# Nanobody variants against UPF0342 protein Plano_0846

The target is UPF0342 protein Plano_0846, from Bacilli: MTVNIYDDINKLESTFRSTDEFKKLEEAVAQVTADQEANELFKTFRDLQITLQQKQTQGEEITEEEMMNAQSTAQEAQQNEKILAMLEAEMGLSQMIEEVNRVLIKPVQSLYESM

The starting nanobody, numbered sequentially along its chain: QVQLVESGGGVVQPGRSLRLSCAASGFDSTFSEIGWYRQAPGKQRELVASIRTSDGSTNYADSVKGRFTISRDNSKNTMYLQMNSLKPEDTAVYYCAKILLSIILNVWFWGQGTQVTVSS

All structures and effects on binding described here are computed predictions, and none has been measured at the bench.

1. What does Phe31→Arg/Leu105→Trp do for the starting nanobody? Predicted binding is far stronger, and the variant becomes the incumbent, the best design so far and the base for further mutations. In CDR1, Phe31 only lies against target Ser94, Gln95 and Glu98, whereas arginine hydrogen-bonds to Ser94 and forms a salt bridge with Glu98. In CDR3, Trp105 keeps the leucine's contacts with target Arg46 and Gln49 and trades Ile50 for Phe42 and Phe45. Charge pairing and aromatic packing may both contribute, but this step cannot separate them.

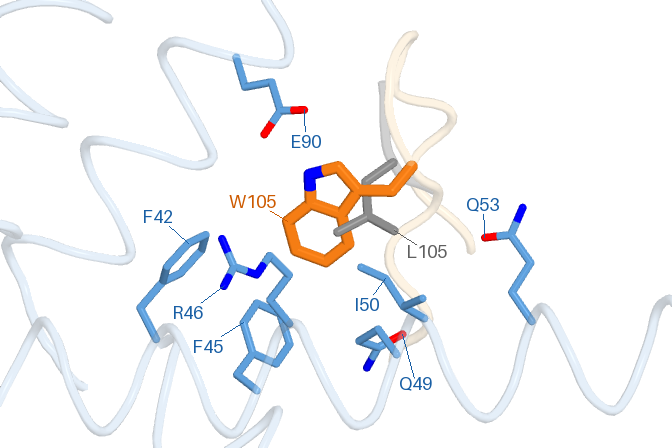
Leu105→Trp near target Phe42, Phe45 and Arg46, with the old side chain gray, the new one orange and target residues blue. Dashes in these pictures mark polar contacts in a single prediction; some don't hold up in repeat predictions, and the text doesn't count them.

2. How does Leu100→His/Asn106→Gln compare with the incumbent? It underperforms in silico and is set aside. His100 still meets target Met91, and Gln106 keeps the backbone hydrogen bond to target Gln53 while adding some packing there. Elsewhere, binder Arg31 loses its bond to target Ser94. Polar histidine may be a poorer neighbor for methionine than leucine is, though either mutation could be responsible.

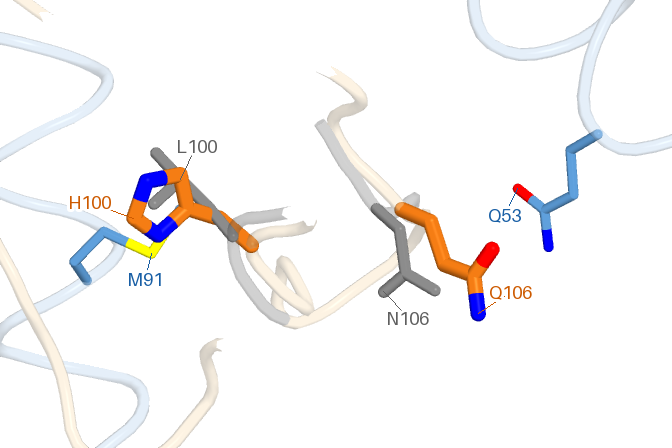
Leu100→His and Asn106→Gln with target Met91 and Gln53.

3. What follows from Ser102→Leu alone? Predicted affinity increases greatly, making this variant the incumbent. The serine in CDR3 hydrogen-bonds to target Glu90; leucine gives up that bond and rests against both Glu90 and Met91. Binder Trp105 also reaches target Leu87. Covering nonpolar surface here seems to be worth more than a hydrogen bond that water can supply just as well.

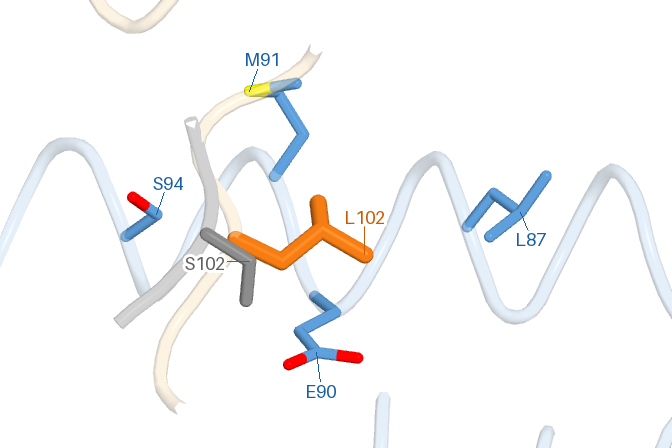
Ser102→Leu beside target Leu87, Glu90, Met91 and Ser94.

4. What is the effect of Arg31→Thr/Trp108→Gly? The pair is predicted to be harmful and is not kept. Threonine still touches target Ser94 and Gln95, but the hydrogen bond to Ser94 and the salt bridge to Glu98 disappear. Gly108 preserves the backbone bond to target Gln49 while losing the indole's contact with Gln56. Both mutations remove side-chain interactions, so the cost may be shared.

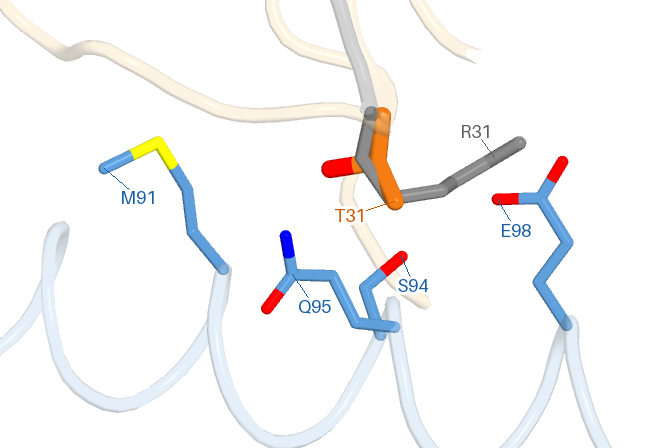
Arg31→Thr with target Ser94, Gln95 and Glu98.

5. How does Arg31→Tyr fare by itself? Predicted binding is weaker, so arginine stays. The ring lies against target Gln95 and Glu98, but it makes no salt bridge and loses the contacts with Met91 and Ser94. This single mutation isolates position 31 and suggests that packing there does not replace a long, positively charged side chain.

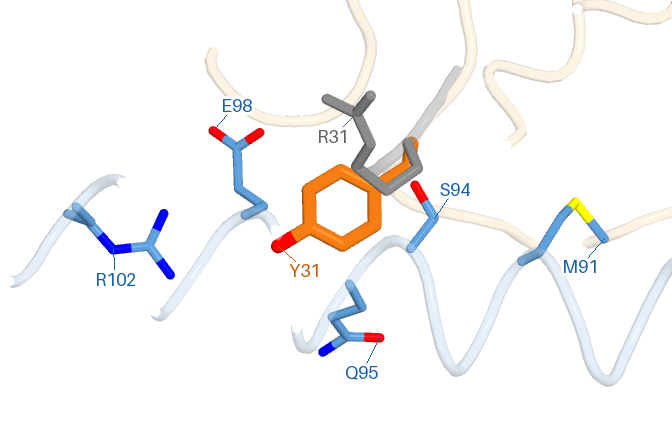
Arg31→Tyr near target Ser94, Gln95, Glu98 and Arg102.

6. What happens with Arg31→Ile/Trp108→Gln? Predicted affinity decreases, and the incumbent stands. Gln108 keeps the backbone bond to target Gln49, touches Leu52 and hydrogen-bonds to Gln56. Ile31, like tyrosine, contacts target Gln95 and Glu98 without either of arginine's polar interactions. That loss is a plausible cause, although removing the large Trp108 ring may also matter.

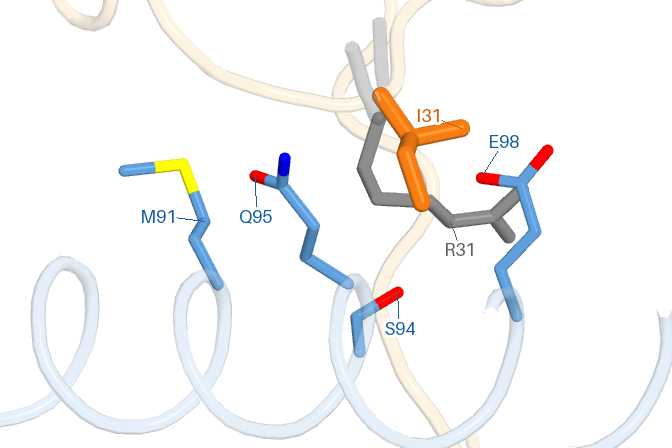
Arg31→Ile facing target Met91, Ser94, Gln95 and Glu98.

7. Where does Arg31→Asn/Phe109→Tyr rank? It underperforms the incumbent in silico and is dropped. Tyr109 retains the ring's packing on target Ala74 and Gln78 and adds hydrogen bonds to Gln78 and the backbone of Ala74. Asn31 still bonds to target Ser94 but no longer reaches Glu98, which pairs with binder Arg52 instead. These new polar contacts apparently do not make up for what Arg31 provides.

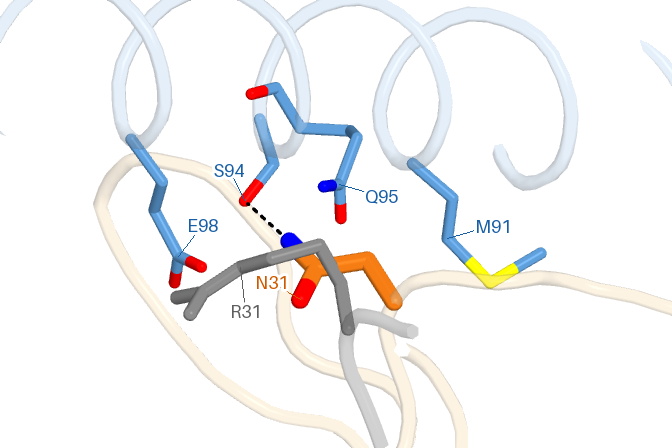
Arg31→Asn alongside target Ser94, Gln95 and Glu98.

8. What comes of Ser29→Arg/Leu102→Thr? Predicted binding is much weaker, and neither mutation is kept. In the incumbent, Ser29 touches target Met91 and hydrogen-bonds to Gln95, whereas arginine only grazes Gln95. Thr102 still meets target Glu90 and Met91, but it is smaller and more polar than leucine, and binder Trp105 loses target Leu87. Poorer hydrophobic cover may combine with the looser CDR1 contact.

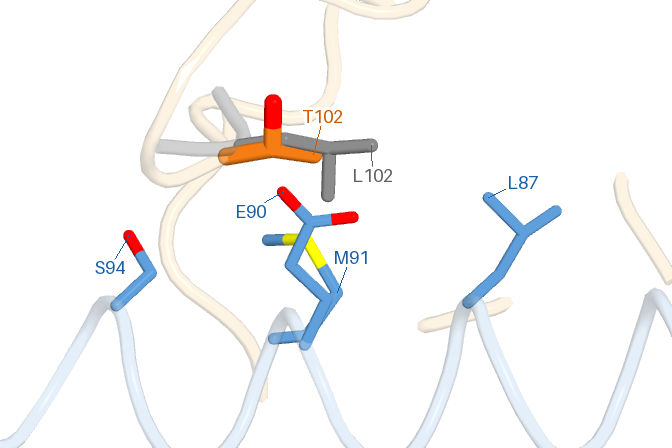
Leu102→Thr beside target Leu87, Glu90 and Met91.

9. How does the design respond to Leu101→Phe/Val107→Ile? Its predicted affinity decreases, so the incumbent remains. Ile107 keeps valine's contact with target Phe45 and adds Leu87, while Phe101 loses the backbone hydrogen bond to target Ser94. The extra bulk might shift CDR3 enough to break that bond, but the contacts do not reveal which mutation is at fault.

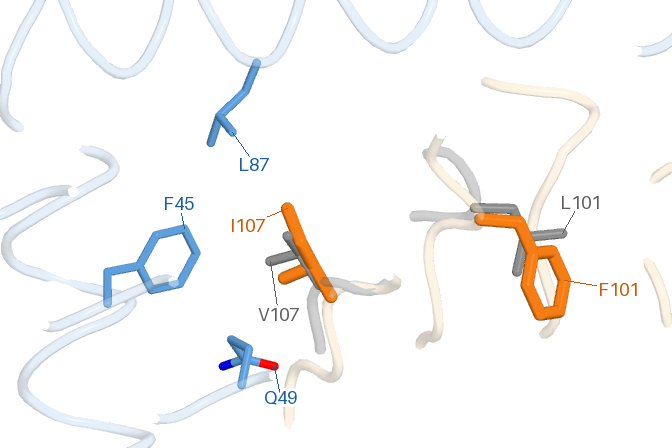
Val107→Ile and Leu101→Phe with target Phe45, Gln49 and Leu87.

10. What does Arg31→Phe/Asn106→Ser change? It is predicted to be very harmful and is discarded. Ser106 keeps the backbone bond to target Gln53 and exchanges packing for a further hydrogen bond to it. Position 31 returns to its starting residue, lying against target Ser94, Gln95 and Glu98 with no polar interaction. This fits a preference for arginine, though the serine may add to the loss.

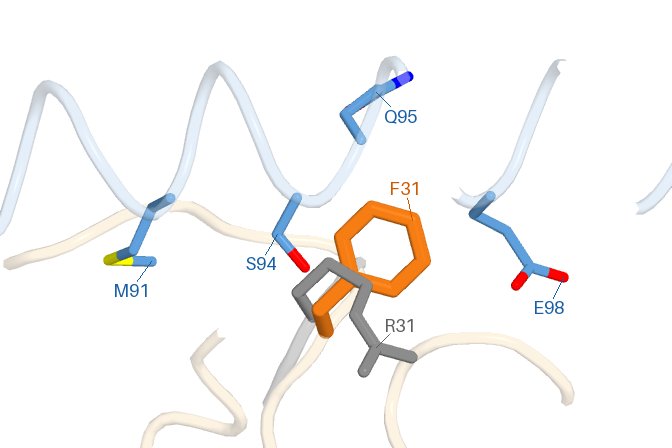
Arg31→Phe next to target Ser94, Gln95 and Glu98.

11. What results from Arg31→Ser/Phe109→Ser? Predicted affinity decreases sharply, leaving the incumbent in place. Ser31 scarcely reaches target Ser94, Gln95 and Glu98, and Ser109 has no stable contact where the phenyl ring covered target Ala74 and Gln78. Serine is probably too short for either site, so two separate patches are stripped at once.

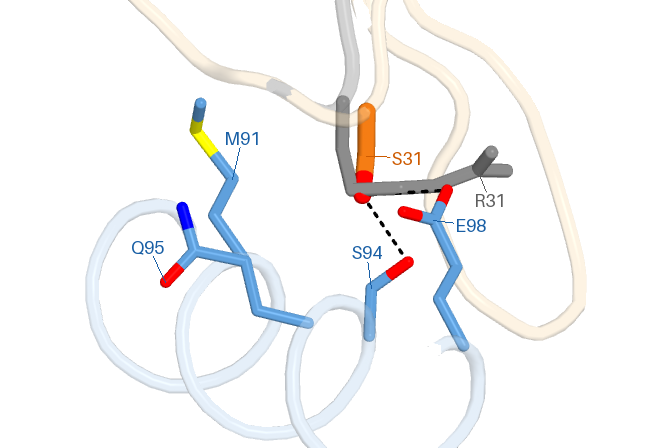
Arg31→Ser with target Met91, Ser94, Gln95 and Glu98.

12. How does Trp108→Gln/Phe109→His perform? It underperforms by a wide margin in silico and is rejected. The incumbent's adjacent aromatic rings cover target Gln56, Ala74 and Gln78. The variant cannot be placed reliably on the target, so its contacts are unknown. Making both residues more polar may remove packing that seats this end of CDR3, but that remains conjecture.

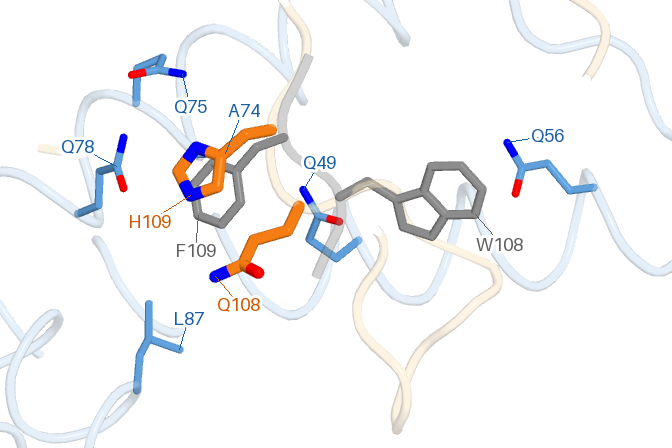
Trp108→Gln/Phe109→His laid onto the incumbent's pose, near target Gln49, Gln56, Ala74 and Gln78.

13. What is the outcome of Ile103→Gln/Trp105→Glu? Predicted binding is far weaker, and the incumbent is unchanged. Gln103 keeps target Ser94 and Ile97 but loses Glu90 and Leu93, its backbone bond moving to Ser94. Trp105 spans target Phe42, Phe45, Arg46, Gln49 and Leu87 and hydrogen-bonds to Glu90, whereas glutamate touches only Arg46. Polar replacements seem ill suited to these largely hydrophobic surfaces, even with a positive target residue nearby.

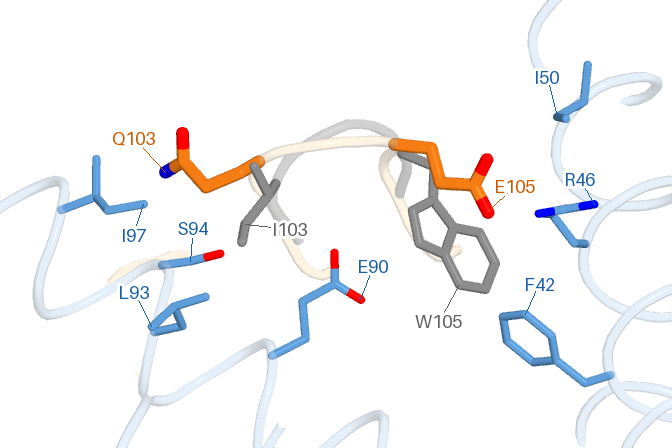
Ile103→Gln and Trp105→Glu among target Phe42, Arg46, Glu90, Leu93 and Ile97.

14. How does Arg31→Thr/Ile103→Trp compare? The combination is predicted to be harmful and goes no further. Thr31 makes no lasting contact with the target. Trp103 extends to target Glu98 and Asn101 and bonds to the backbone of Ser94, but it leaves Glu90 and Leu93. Binder Leu101 also loses its backbone bond to target Ser94. Tryptophan may fit less well than isoleucine, although losing Arg31 could explain the result by itself.

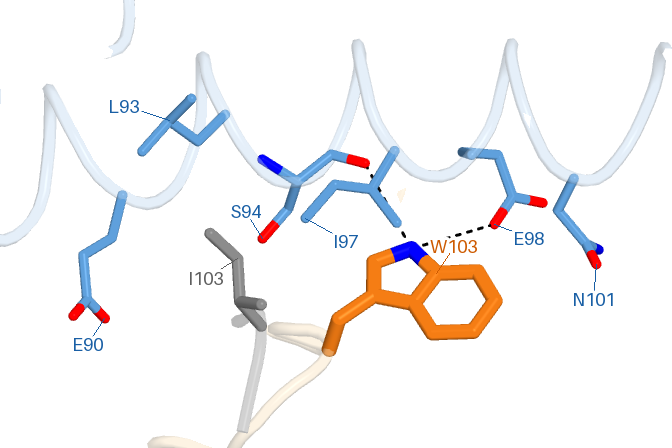
Ile103→Trp near target Glu90, Leu93, Ser94, Ile97 and Asn101.

15. What does Ser29→Tyr do on its own? It is predicted to be harmless, ranking about level with the incumbent, which keeps its serine. Tyrosine lies against target Met91 and Gln95 and hydrogen-bonds to Ser94 in place of Gln95. Meanwhile, binder Phe27 loses target Leu87 and binder Leu100 loses target Met91. The gains and losses appear to cancel.

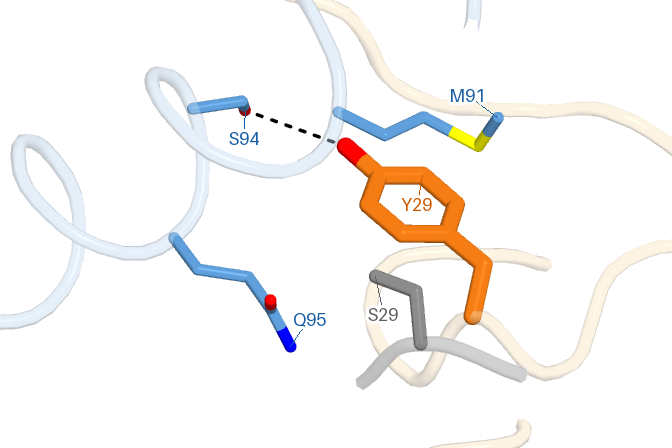
Ser29→Tyr beside target Met91, Ser94 and Gln95.

16. What follows from Leu102→Gly/Trp105→Leu? Predicted affinity decreases, and both mutations are dropped. With no side chain, Gly102 only brushes target Glu90, Met91 and Ser94. Leu105 contacts just target Ile50, giving up the broad patch around Phe42 and Phe45 and the bond to Glu90. Less buried surface at both positions is the likely explanation.

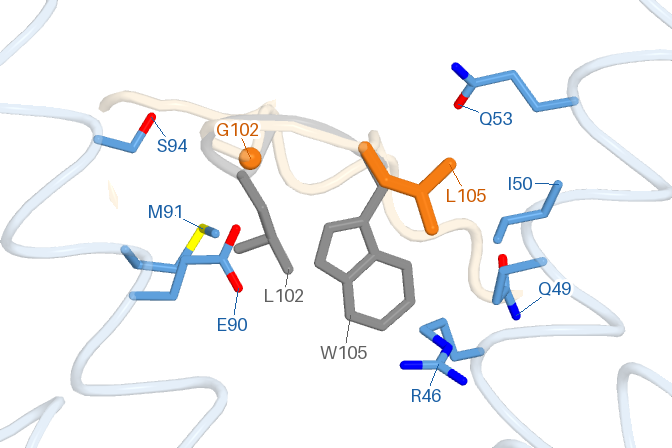
Leu102→Gly and Trp105→Leu with target Arg46, Ile50, Glu90 and Met91.

17. Where does Leu101→Phe/Ile104→Leu rank? It outperforms the incumbent in silico and takes its place. Phe101 retains the backbone bond to target Ser94, unlike in step 9, and position 104 makes only glancing contact with the target before and after. Binder Trp105 gains target Ile50 but loses its bond to Glu90. These contacts do not explain the improvement; an effect on the shape of CDR3 is possible, and neither mutation can be credited alone.

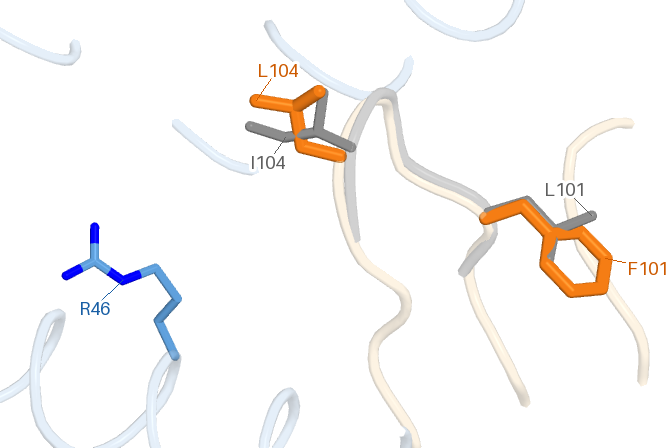
Leu101→Phe and Ile104→Leu with target Arg46.

18. What happens with Phe27→Met/Leu102→Arg? The pair is predicted to be very harmful and is not adopted. Met27 touches the same target residues as phenylalanine: Leu84, Leu87, Glu88 and Met91. Arg102 gains a salt bridge with target Glu90 and a bond to the backbone of Leu87, yet both it and binder Leu100 lose contact with target Met91. As in step 3, hydrophobic cover may outweigh polar bonding, though a flexible methionine could also pack less well than the ring.

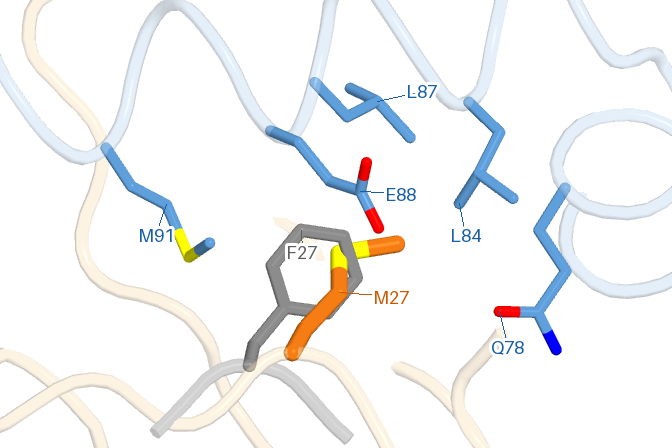
Phe27→Met against target Leu84, Leu87, Glu88 and Met91.

19. How does Ser29→Phe/Phe101→Leu fare? Predicted binding is much weaker, so the incumbent holds. Ser29 only skims target Met91 and Gln95 at this stage, and Phe29 finds no consistent partner. Leu101 keeps the backbone bond to target Ser94. Nearby, binder Phe27 loses target Leu84 and Leu87, and binder Gln1 loses packing on target Gln78. The new ring may disturb CDR1, but reverting position 101 could contribute too.

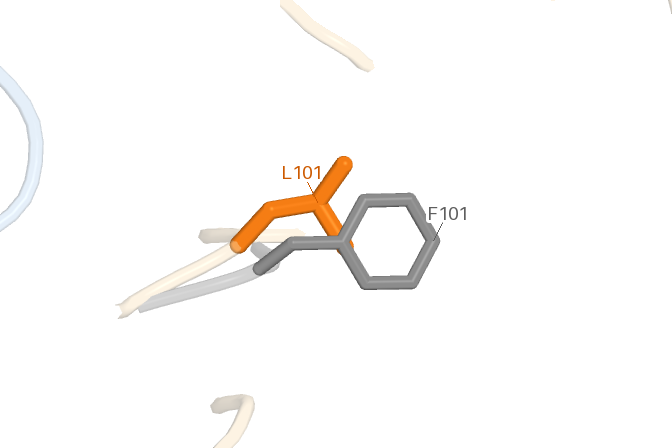
Phe101→Leu, with no target residue close enough to be drawn.

The best design overall comes from step 17. It carries Phe31→Arg/Leu101→Phe/Ser102→Leu/Ile104→Leu/Leu105→Trp, far outperforms the start in silico and has a confidently predicted interface.

Its sequence is: QVQLVESGGGVVQPGRSLRLSCAASGFDSTRSEIGWYRQAPGKQRELVASIRTSDGSTNYADSVKGRFTISRDNSKNTMYLQMNSLKPEDTAVYYCAKILFLILWNVWFWGQGTQVTVSS

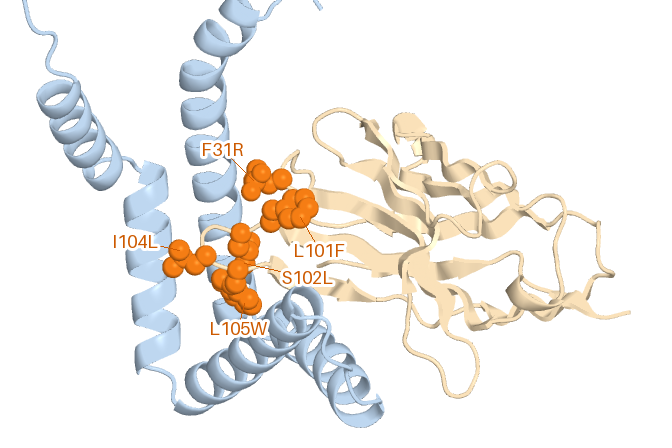
The final complex, with the target pale blue, the binder pale orange and side chains that differ from the start as orange spheres.

The predictions favor a binder that covers the target's helices with hydrophobic side chains and adds a well-placed charge. That charge is Arg31, which pairs with target Glu98 and bonds to Ser94; every variant replacing it ranks lower. The clearest packing preference is for leucine at binder position 102, over target Glu90 and Met91.

Evidence from paired mutations also favors tryptophan at 105 against target Phe42 and Phe45, isoleucine at 103 against target Leu93 and Ile97, and aromatic rings at binder positions 27, 108 and 109. Binder Phe101 and Leu104 are favored together, for unclear reasons. Backbone hydrogen bonds from CDR3 to target Gln49, Gln53, Glu90 and Ser94 accompany this packing.

The predictions argue against small or polar replacements at the binder's hydrophobic positions, and against judging a mutation by added hydrogen bonds or salt bridges alone, since several variants gain them and still underperform.